Worked Problems in Binder Design: The YajD Interface

The target is YajD, a putative HNH nuclease from Clostridia.

Target sequence: MHENHYKHKKHKEWREKVLRRDKYLCQECLRYGKRISATIAHHIKPVSEYPELKYKVENGRSLCLACHNKIHPEKGGNWK

Starting binder sequence: MSFEERVEELNLSPDFRELALIHADVFEIMDKHLGEEISEEELREMKLTMFEQSVAQFREVPGGVSDEEVERLRRLVKEDLQ

Co-folded model of the target and the binder:
């Protein structure tokens, strides 16, 4: 219970740092010259294979909902 | 009553509720780090633009959310940003 709260806090802090670094812009849309807001920090390397990178800012990339769903189509309807 | 508690009272579908709660988190981040860098009006417009972009993208996904549900959340967001 308390360790789950601690992990939620670290994840929120990681997301905060990734979004701030990326100036709250979807990095994929930016590649195409579009300035679209991002709300999702995406793990570049999957945590299942790289658990040591879970909270590393360099392993985060800010995405809008649409771009995130294109990468994770099985989660598009469940969003996240 | 916190924004998160107000969102829970809207009785939103699970996926749309999660969209709302993610925006609550991001709005707090923006308040913390942009609140003294830009005017309150500019910050409000950034938040609204971000919210409306996300809603538009969410509504493109099959399985939908009703217009009434969207309007309930939009009203809450606009009130919270006042």
């Amino acid at each position: 219970m308390h360790e789950n709260h601690y992990k939620h806090k670290k994840h929120k802090e990681w997301r905060e740092k990734v979004l701030r670094r990326d100036k709250y812009l979807c990095q994929e849309c930016l590649r195409y010259g579009k300035r679209i807001s991002a709300t999702i920090a995406h793990h570049i390397k999957p945590v299942s294979e790289y658990p040591e990178l879970k909270y590393k800012v360099e392993n985060g990339r800010s995405l809008c909902l649409a771009c995130h769903n294109k990468i994770h189509p099985e989660k598009g309807g469940n969003w996240k | 009553m916190s924004f998160e508690e107000r969102v829970e009272e809207l009785n939103l579908s699970p996926d749309f509720r999660e969209l709302a709660l993610i925006h609550a988190d991001v709005f707090e981040i923006m308040d913390k780090h942009l609140g003294e860098e830009i005017s309150e009006e500019e910050l409000r417009e950034m938040k609204l633009t971000m919210f409306e972009q996300s809603v538009a993208q969410f509504r493109e996904v099959p399985g939908g959310v009703s217009d009434e549900e969207v309007e309930r959340l939009r009203r809450l967001v606009k009130e919270d940003l006042q």

Every structure, contact and change in binding discussed here is computed, not measured, and any of it may be mistaken.

Problem 1. The starting binder is the first parent sequence. L19, in its helix 2, touches the target's W79 only lightly. Is the swap L19F bad news for binding?

Solution. Yes, predicted binding suffers. The old leucine makes a slight contact with the target's W79, and the model cannot place F19 with any certainty, so no new contact can be credited to it. Phenylalanine is bulkier than leucine, and the spot may not accommodate the ring well. L19 stays.

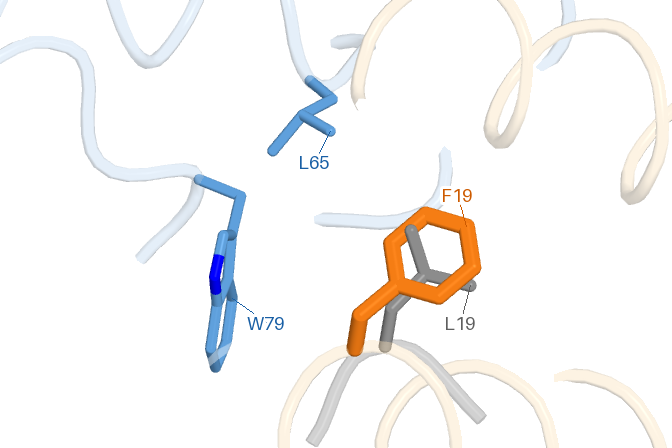
L19F, with the old side chain in gray, the new one in orange and the target's L65 and W79 in blue. The close-ups each come from a single predicted structure, whose polar contacts are dashed; the text counts only contacts that most of the models share.

Problem 2. S54 sits in the binder's helix 3, lightly touching the target's T39 and L65. Can you tell how binding shifts, if at all, with S54I?

Solution. It shifts downward, by prediction. Serine is small and polar, and its contacts with T39 and L65 are marginal to begin with. The position of I54 is too uncertain to read contacts from. One inference is that there is little spare room here for a larger side chain. The parent sequence keeps S54.

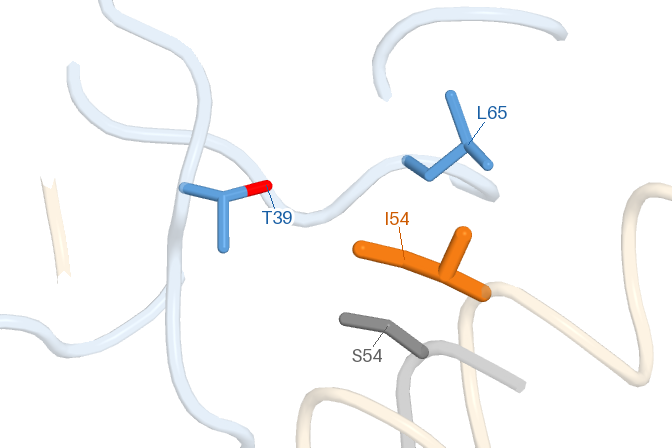
S54I beside the target's T39 and L65.

Problem 3. The same serine is now exchanged for a large aromatic residue that carries a hydroxyl. Would S54Y strengthen how the binder grips the target?

Solution. No, the grip is predicted to weaken. Y54, too, has no dependable placement, so its contacts remain unknown. Tyrosine and isoleucine differ in shape and polarity, but both are much larger than serine, which fits the idea that bulk is the difficulty at this position. S54 is retained.

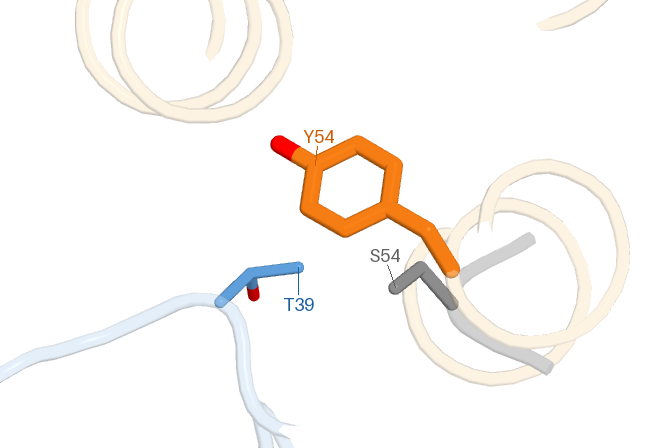
S54Y beside the target's T39.

Problem 4. H33, in the binder's helix 2, lies against the target's E16 and R20 and hydrogen-bonds to both. Is H33F a favourable change for binding the target?

Solution. Unfavourable, according to the prediction. Histidine gives this polar, charged patch a partner that can hydrogen-bond. Phenylalanine keeps a ring but has no side-chain group able to do so, which probably accounts for some of the loss. The modelled pose of F33 is not reliable enough to show what replaces the old contacts. H33 remains.

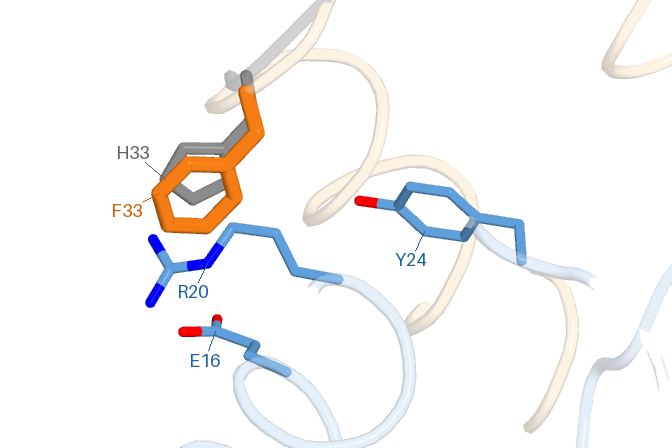
H33F beside the target's E16, R20 and Y24.

Problem 5. P62, in the binder's helix 3, has no lasting contact with the target. Which direction does binding move with P62K?

Solution. Upward, and by a large predicted margin. K62 now rests against the target's W79. Elsewhere, the binder's Q53 gains a contact with the target's I36, and V61 gains one with N69. A likely reason is reach: lysine's long, flexible chain can extend to a tryptophan that the compact proline leaves alone. The swap is carried forward, so the parent sequence now has K62.

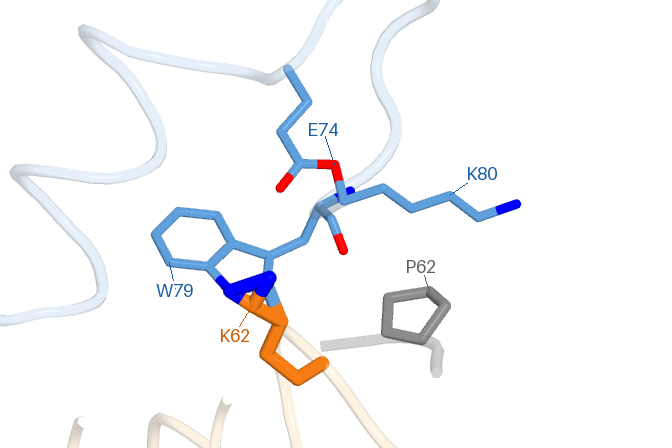
P62K beside the target's E74, W79 and K80.

Problem 6. In helix 3 of the parent sequence, Q53 touches the target's I36, and its side chain hydrogen-bonds to both the side chain and the backbone of S37. Is Q53F bad news for binding?

Solution. Yes, very bad: predicted binding drops sharply. Glutamine's amide suits the polar S37, while phenylalanine offers greasy bulk and no hydrogen bond from its side chain. Losing that polar match is the probable cost. F53 itself is not placed confidently, so any substitute contact is unknown. Q53 stays.

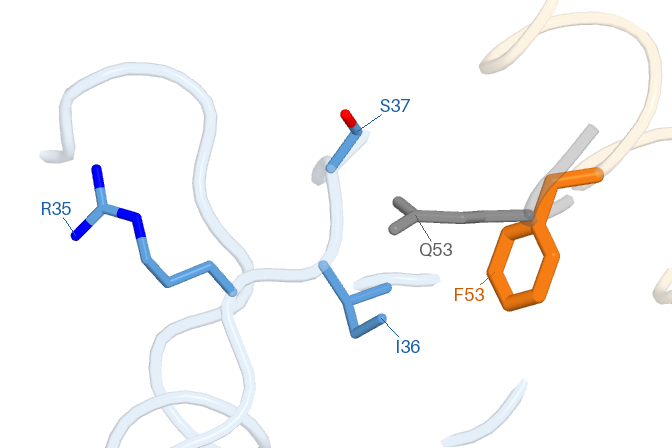
Q53F beside the target's R35, I36 and S37.

Problem 7. This round removes the side chain at the same position instead of enlarging it. How does binding shift, if at all, with Q53G?

Solution. It shifts far downward, by prediction. Glycine has no side chain with which to bond to the target's S37 or cover I36. The model is also unsure where G53 sits. Since a large ring and a bare glycine both fare badly, the shared loss of glutamine's amide is a reasonable suspect. The parent sequence is unchanged.

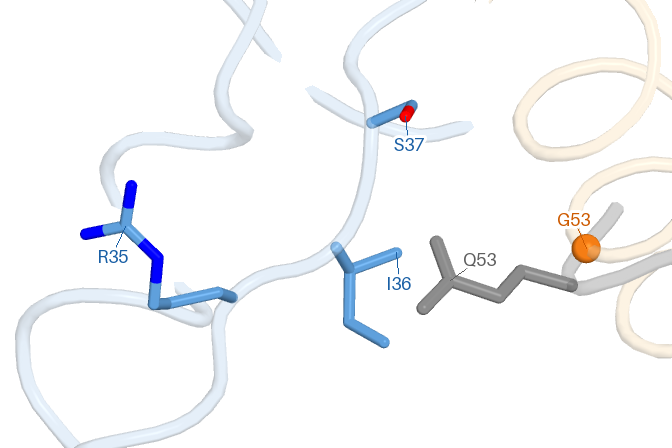
Q53G beside the target's R35, I36 and S37.

Problem 8. V26, in the binder's helix 2, lies against the target's T39. Would V26P strengthen how the binder grips the target?

Solution. No, it is predicted to weaken the grip severely. Valine presents a small hydrophobic surface to T39. Proline lacks the backbone N-H that helices use in their own hydrogen bonding, so it may well disturb helix 2 and not just this one contact. No trustworthy position emerges for P26. V26 is kept.

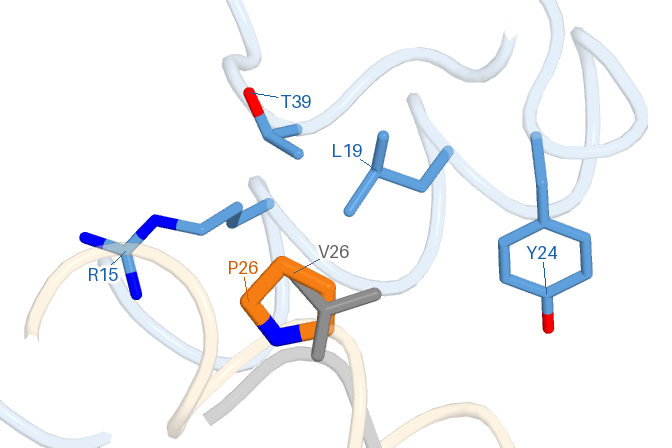
V26P beside the target's R15, L19, Y24 and T39.

Problem 9. Two hydrophobic residues are trimmed together: I22 in helix 2, which meets the target's T39, and F58 in helix 3, which meets the target's L65. Is I22V/F58V a favourable change?

Solution. Unfavourable, with a large predicted loss. V22 still meets T39, but V58 has only a faint contact with L65. The binder's E28 gains a salt bridge with the target's K12, while H33 loses its hydrogen bond to E16 and V61 loses its contact with N69. Smaller side chains probably cover less hydrophobic surface, though the pair cannot be split into separate blame. Neither swap is kept.

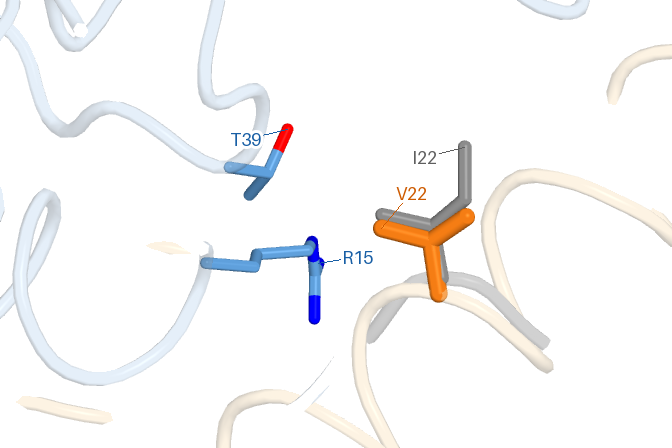
I22V, one of the two swaps, beside the target's R15 and T39.

Problem 10. Two charged residues in helix 2 are replaced at once. D25 forms a salt bridge with the target's R15, and K32 forms one with the target's E16. Which direction does binding move with D25T/K32S?

Solution. Downward, and steeply, in the prediction. Aspartate faces a positive residue and lysine a negative one, so each is matched by charge. Threonine and serine are neutral and cannot form those salt bridges, which plausibly explains the fall. Neither new residue is confidently placed, and the round does not show which swap costs more. D25 and K32 both stay.

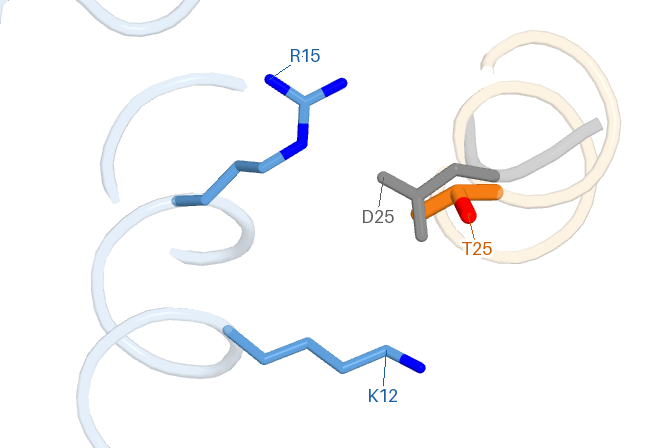
D25T, one of the two swaps, laid onto the earlier design's pose, with the target's K12 and R15.

Problem 11. V7 lies in the binder's helix 1 and has no lasting contact with the target. Is V7I bad news for binding?

Solution. No, good news: binding is predicted to rise. The contacts do not say why, because I7 makes no steady contact with the target either. An indirect effect within the binder is possible, but nothing here demonstrates one. The swap is carried forward, and the parent sequence now has I7 and K62.

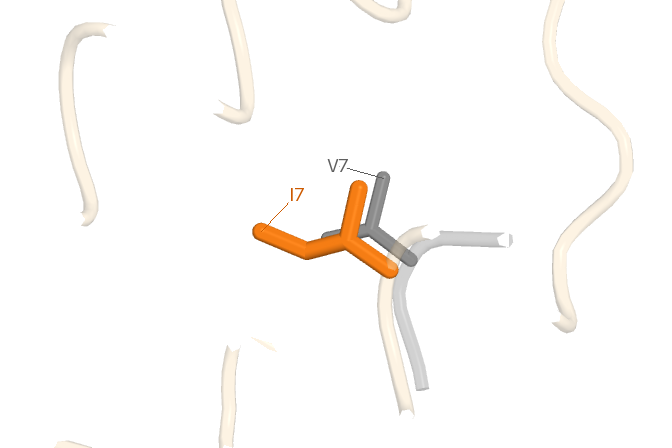
V7I, with no target residue close enough to be drawn.

Problem 12. K62, which lies against the target's W79, is turned back into proline, this time with I7 present. How does binding shift, if at all, with K62P?

Solution. It shifts sharply downward, by prediction. P62 has no steady partner on the target, so the contact with W79 goes, and the neighbouring V61 also loses its contact with N69. This mirrors the earlier proline-to-lysine round and supports the same inference, that proline is too short and rigid to reach what lysine reaches. K62 stays.

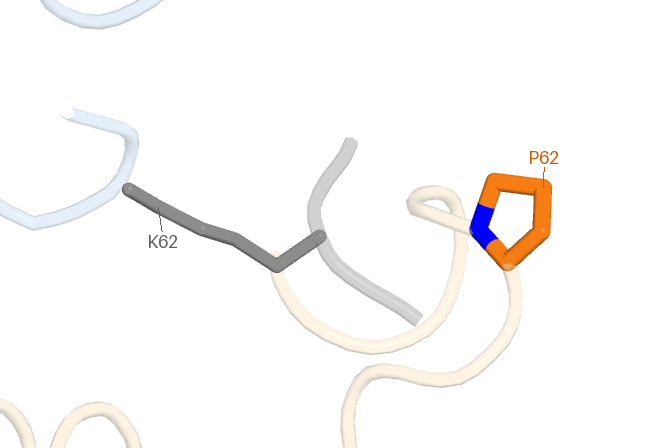
K62P, with the old binder laid onto the new pose and no target residue close enough to be drawn.

Problem 13. K32, paired with the target's E16, becomes methionine, while K62, resting against the target's W79, becomes arginine. Would K32M/K62R strengthen how the binder grips the target?

Solution. No, a much weaker grip is predicted. Methionine is roughly as long as lysine but uncharged, so it cannot keep the salt bridge with E16, a likely part of the loss. Arginine preserves the positive charge at 62, but its own effect is hidden inside the pair. Neither new side chain has a dependable pose. Both lysines remain.

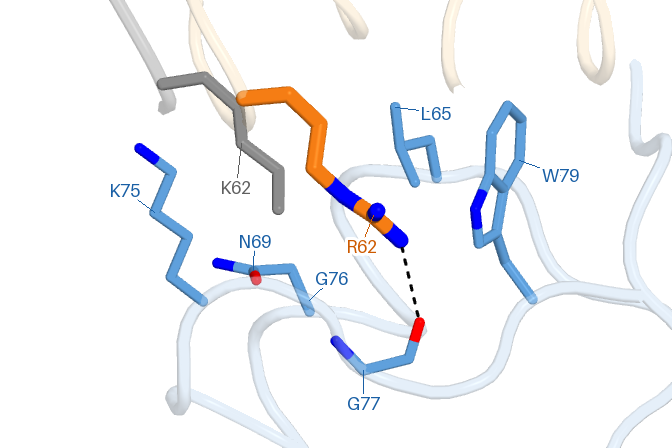
K62R, one of the two swaps, beside the target's L65, N69, K75, G76, G77 and W79.

Problem 14. E28, in the binder's helix 2, grazes the target's K12. Is E28D a favourable change for binding the target?

Solution. Neither favourable nor harmful: predicted binding stays about level. Aspartate carries the same negative charge on a shorter chain, and D28 has no lasting contact with the target. Since the original touch was so slight, losing it probably matters little. The swap is not carried forward.

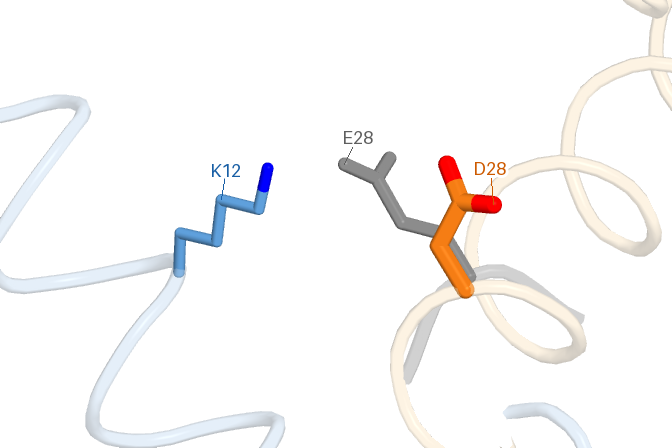
E28D beside the target's K12.

Problem 15. In the current parent sequence, the binder's L19 lies firmly against the target's W79. Which direction does binding move with L19H?

Solution. Downward, by prediction. H19 leaves W79 and only brushes the target's L65. V61 picks up a contact with A66, but H23 loses T39 and F58 loses W79. Phenylalanine also did poorly here, so a flat ring, greasy or polar, may simply suit this spot less than leucine's compact branched chain. L19 stays.

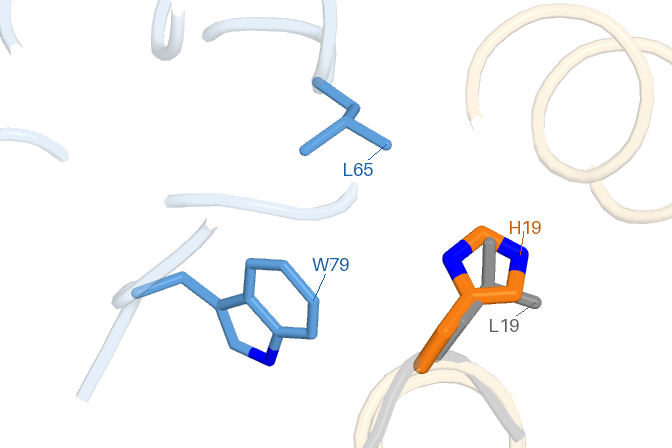
L19H beside the target's L65 and W79.

Problem 16. K62 is exchanged for a shorter, uncharged, hydrophobic residue. Is K62I bad news for binding?

Solution. No, it is neutral news, with predicted binding about the same. I62 still lies against the target's W79 and adds L65, while the neighbouring V61 gains A66. The hydrophobic contact may make up for the lost charge, which suggests that the charge is not essential here. With no clear gain, the parent sequence keeps K62.

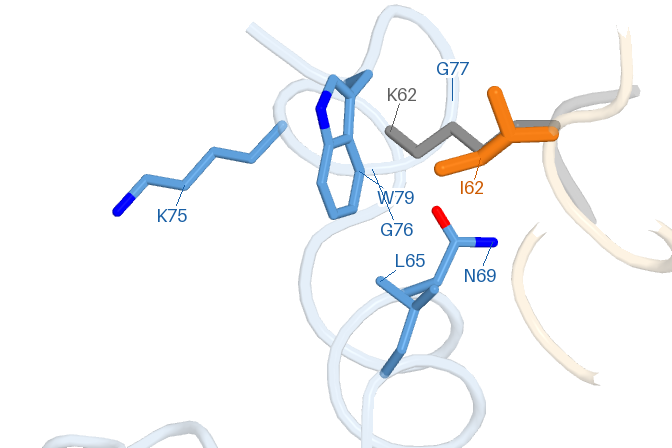
K62I beside the target's L65, N69, K75, G76, G77 and W79.

Problem 17. I29, in helix 2, meets the target's E16 and Y24, and V61, in helix 3, meets the target's N69. How does binding shift, if at all, with I29M/V61I?

Solution. It shifts upward, by prediction. M29 now lies against R15 and E16, while I61 keeps N69 and adds L65. The binder's V26 and M50 both gain contact with the target's Y24, though I22 gives up T39. The slightly larger I61 plausibly covers more of the hydrophobic L65, but the two swaps were never separated. Both are carried forward, joining I7 and K62 in the parent sequence.

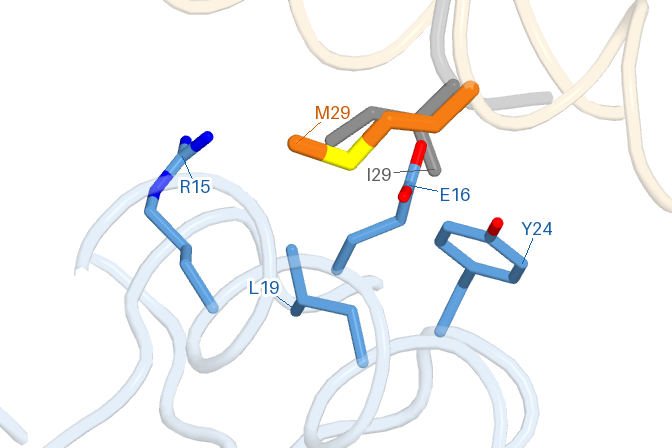
I29M, one of the two swaps, beside the target's R15, E16, L19 and Y24.

Problem 18. M46, in helix 3, lies against the target's Y24, and K62 now touches the target's G76. Would M46K/K62I strengthen how the binder grips the target?

Solution. No, the predicted grip is far weaker. K46 has no steady partner, while I62 reaches L65 and W79. New contacts also appear from I22 to K80, D25 to K12 and I61 to A66, yet they do not rescue the design. Trading a greasy side chain for a charged one beside Y24 is a plausible cause, especially as K62I alone was neutral in an earlier parent, but M46K was never tried alone. Neither swap is kept.

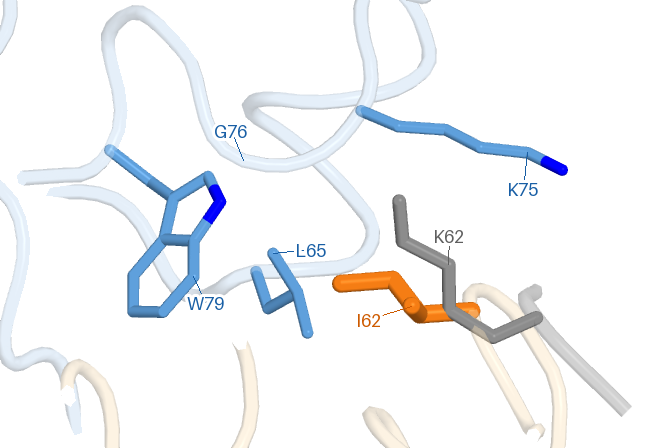
K62I, one of the two swaps, beside the target's L65, K75, G76 and W79.

Problem 19. D15, in helix 2, grazes the target's W79, and L34, in the same helix, lies against the target's Y24. Is D15E/L34Y a favourable change?

Solution. Neutral: predicted binding hardly moves. E15 has no lasting contact, but little was there to lose. Y34 still lies against Y24, as an aromatic residue reasonably can, while H33 no longer rests against E16. Any small opposing effects of the two swaps cannot be told apart. The parent sequence stands.

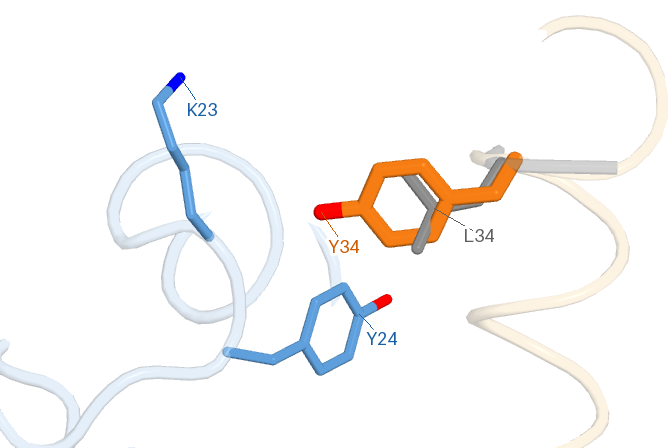
L34Y, one of the two swaps, beside the target's K23 and Y24.

The best design overall is therefore the parent sequence left after the last round. It differs from the start by V7I, I29M, V61I and P62K, and it is predicted to bind far better than the starting binder.

Final binder sequence: MSFEERIEELNLSPDFRELALIHADVFEMMDKHLGEEISEEELREMKLTMFEQSVAQFREIKGGVSDEEVERLRRLVKEDLQ

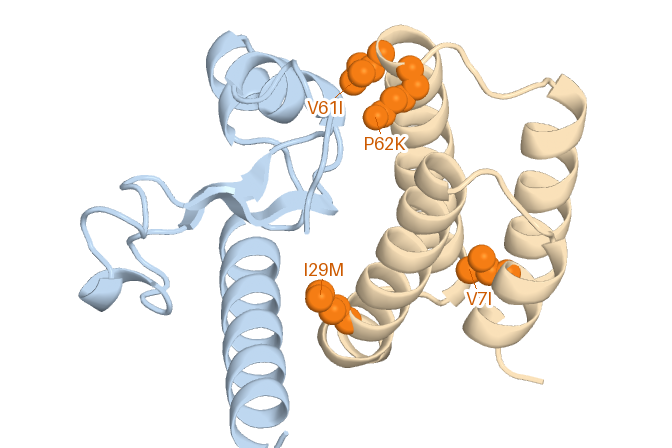
The whole final complex, with the target in pale blue, the binder in pale orange and the side chains that differ from the start as orange spheres.

What does this target want from a binder? The predictions favor two helices that match its surface piece by piece. In helix 2, the charged patch around the target's K12, R15, E16 and R20 calls for a negative residue at D25, a positive one at K32 and a hydrogen-bonding one at H33. The D25 and K32 lessons rest on paired swaps, so their separate weights are unknown. L19 should stay leucine beside W79, and V26 should not become proline.

In helix 3, Q53 is best left as glutamine to hydrogen-bond with S37, and S54 is best left small. Hydrophobic side chains suit M46 near Y24 and F58 near L65, though both were tested only in pairs. Position 62 wants a side chain that reaches the region around W79. Lysine and isoleucine both serve, and proline does not. Methionine at 29 and isoleucine at 61 are favored together, without separate credit. Isoleucine at 7 also helps in the predictions, for reasons the contacts leave open.

Above all, avoid removing charges that have a partner, placing proline within the binding helices, and forcing bulk in where a small residue already fits.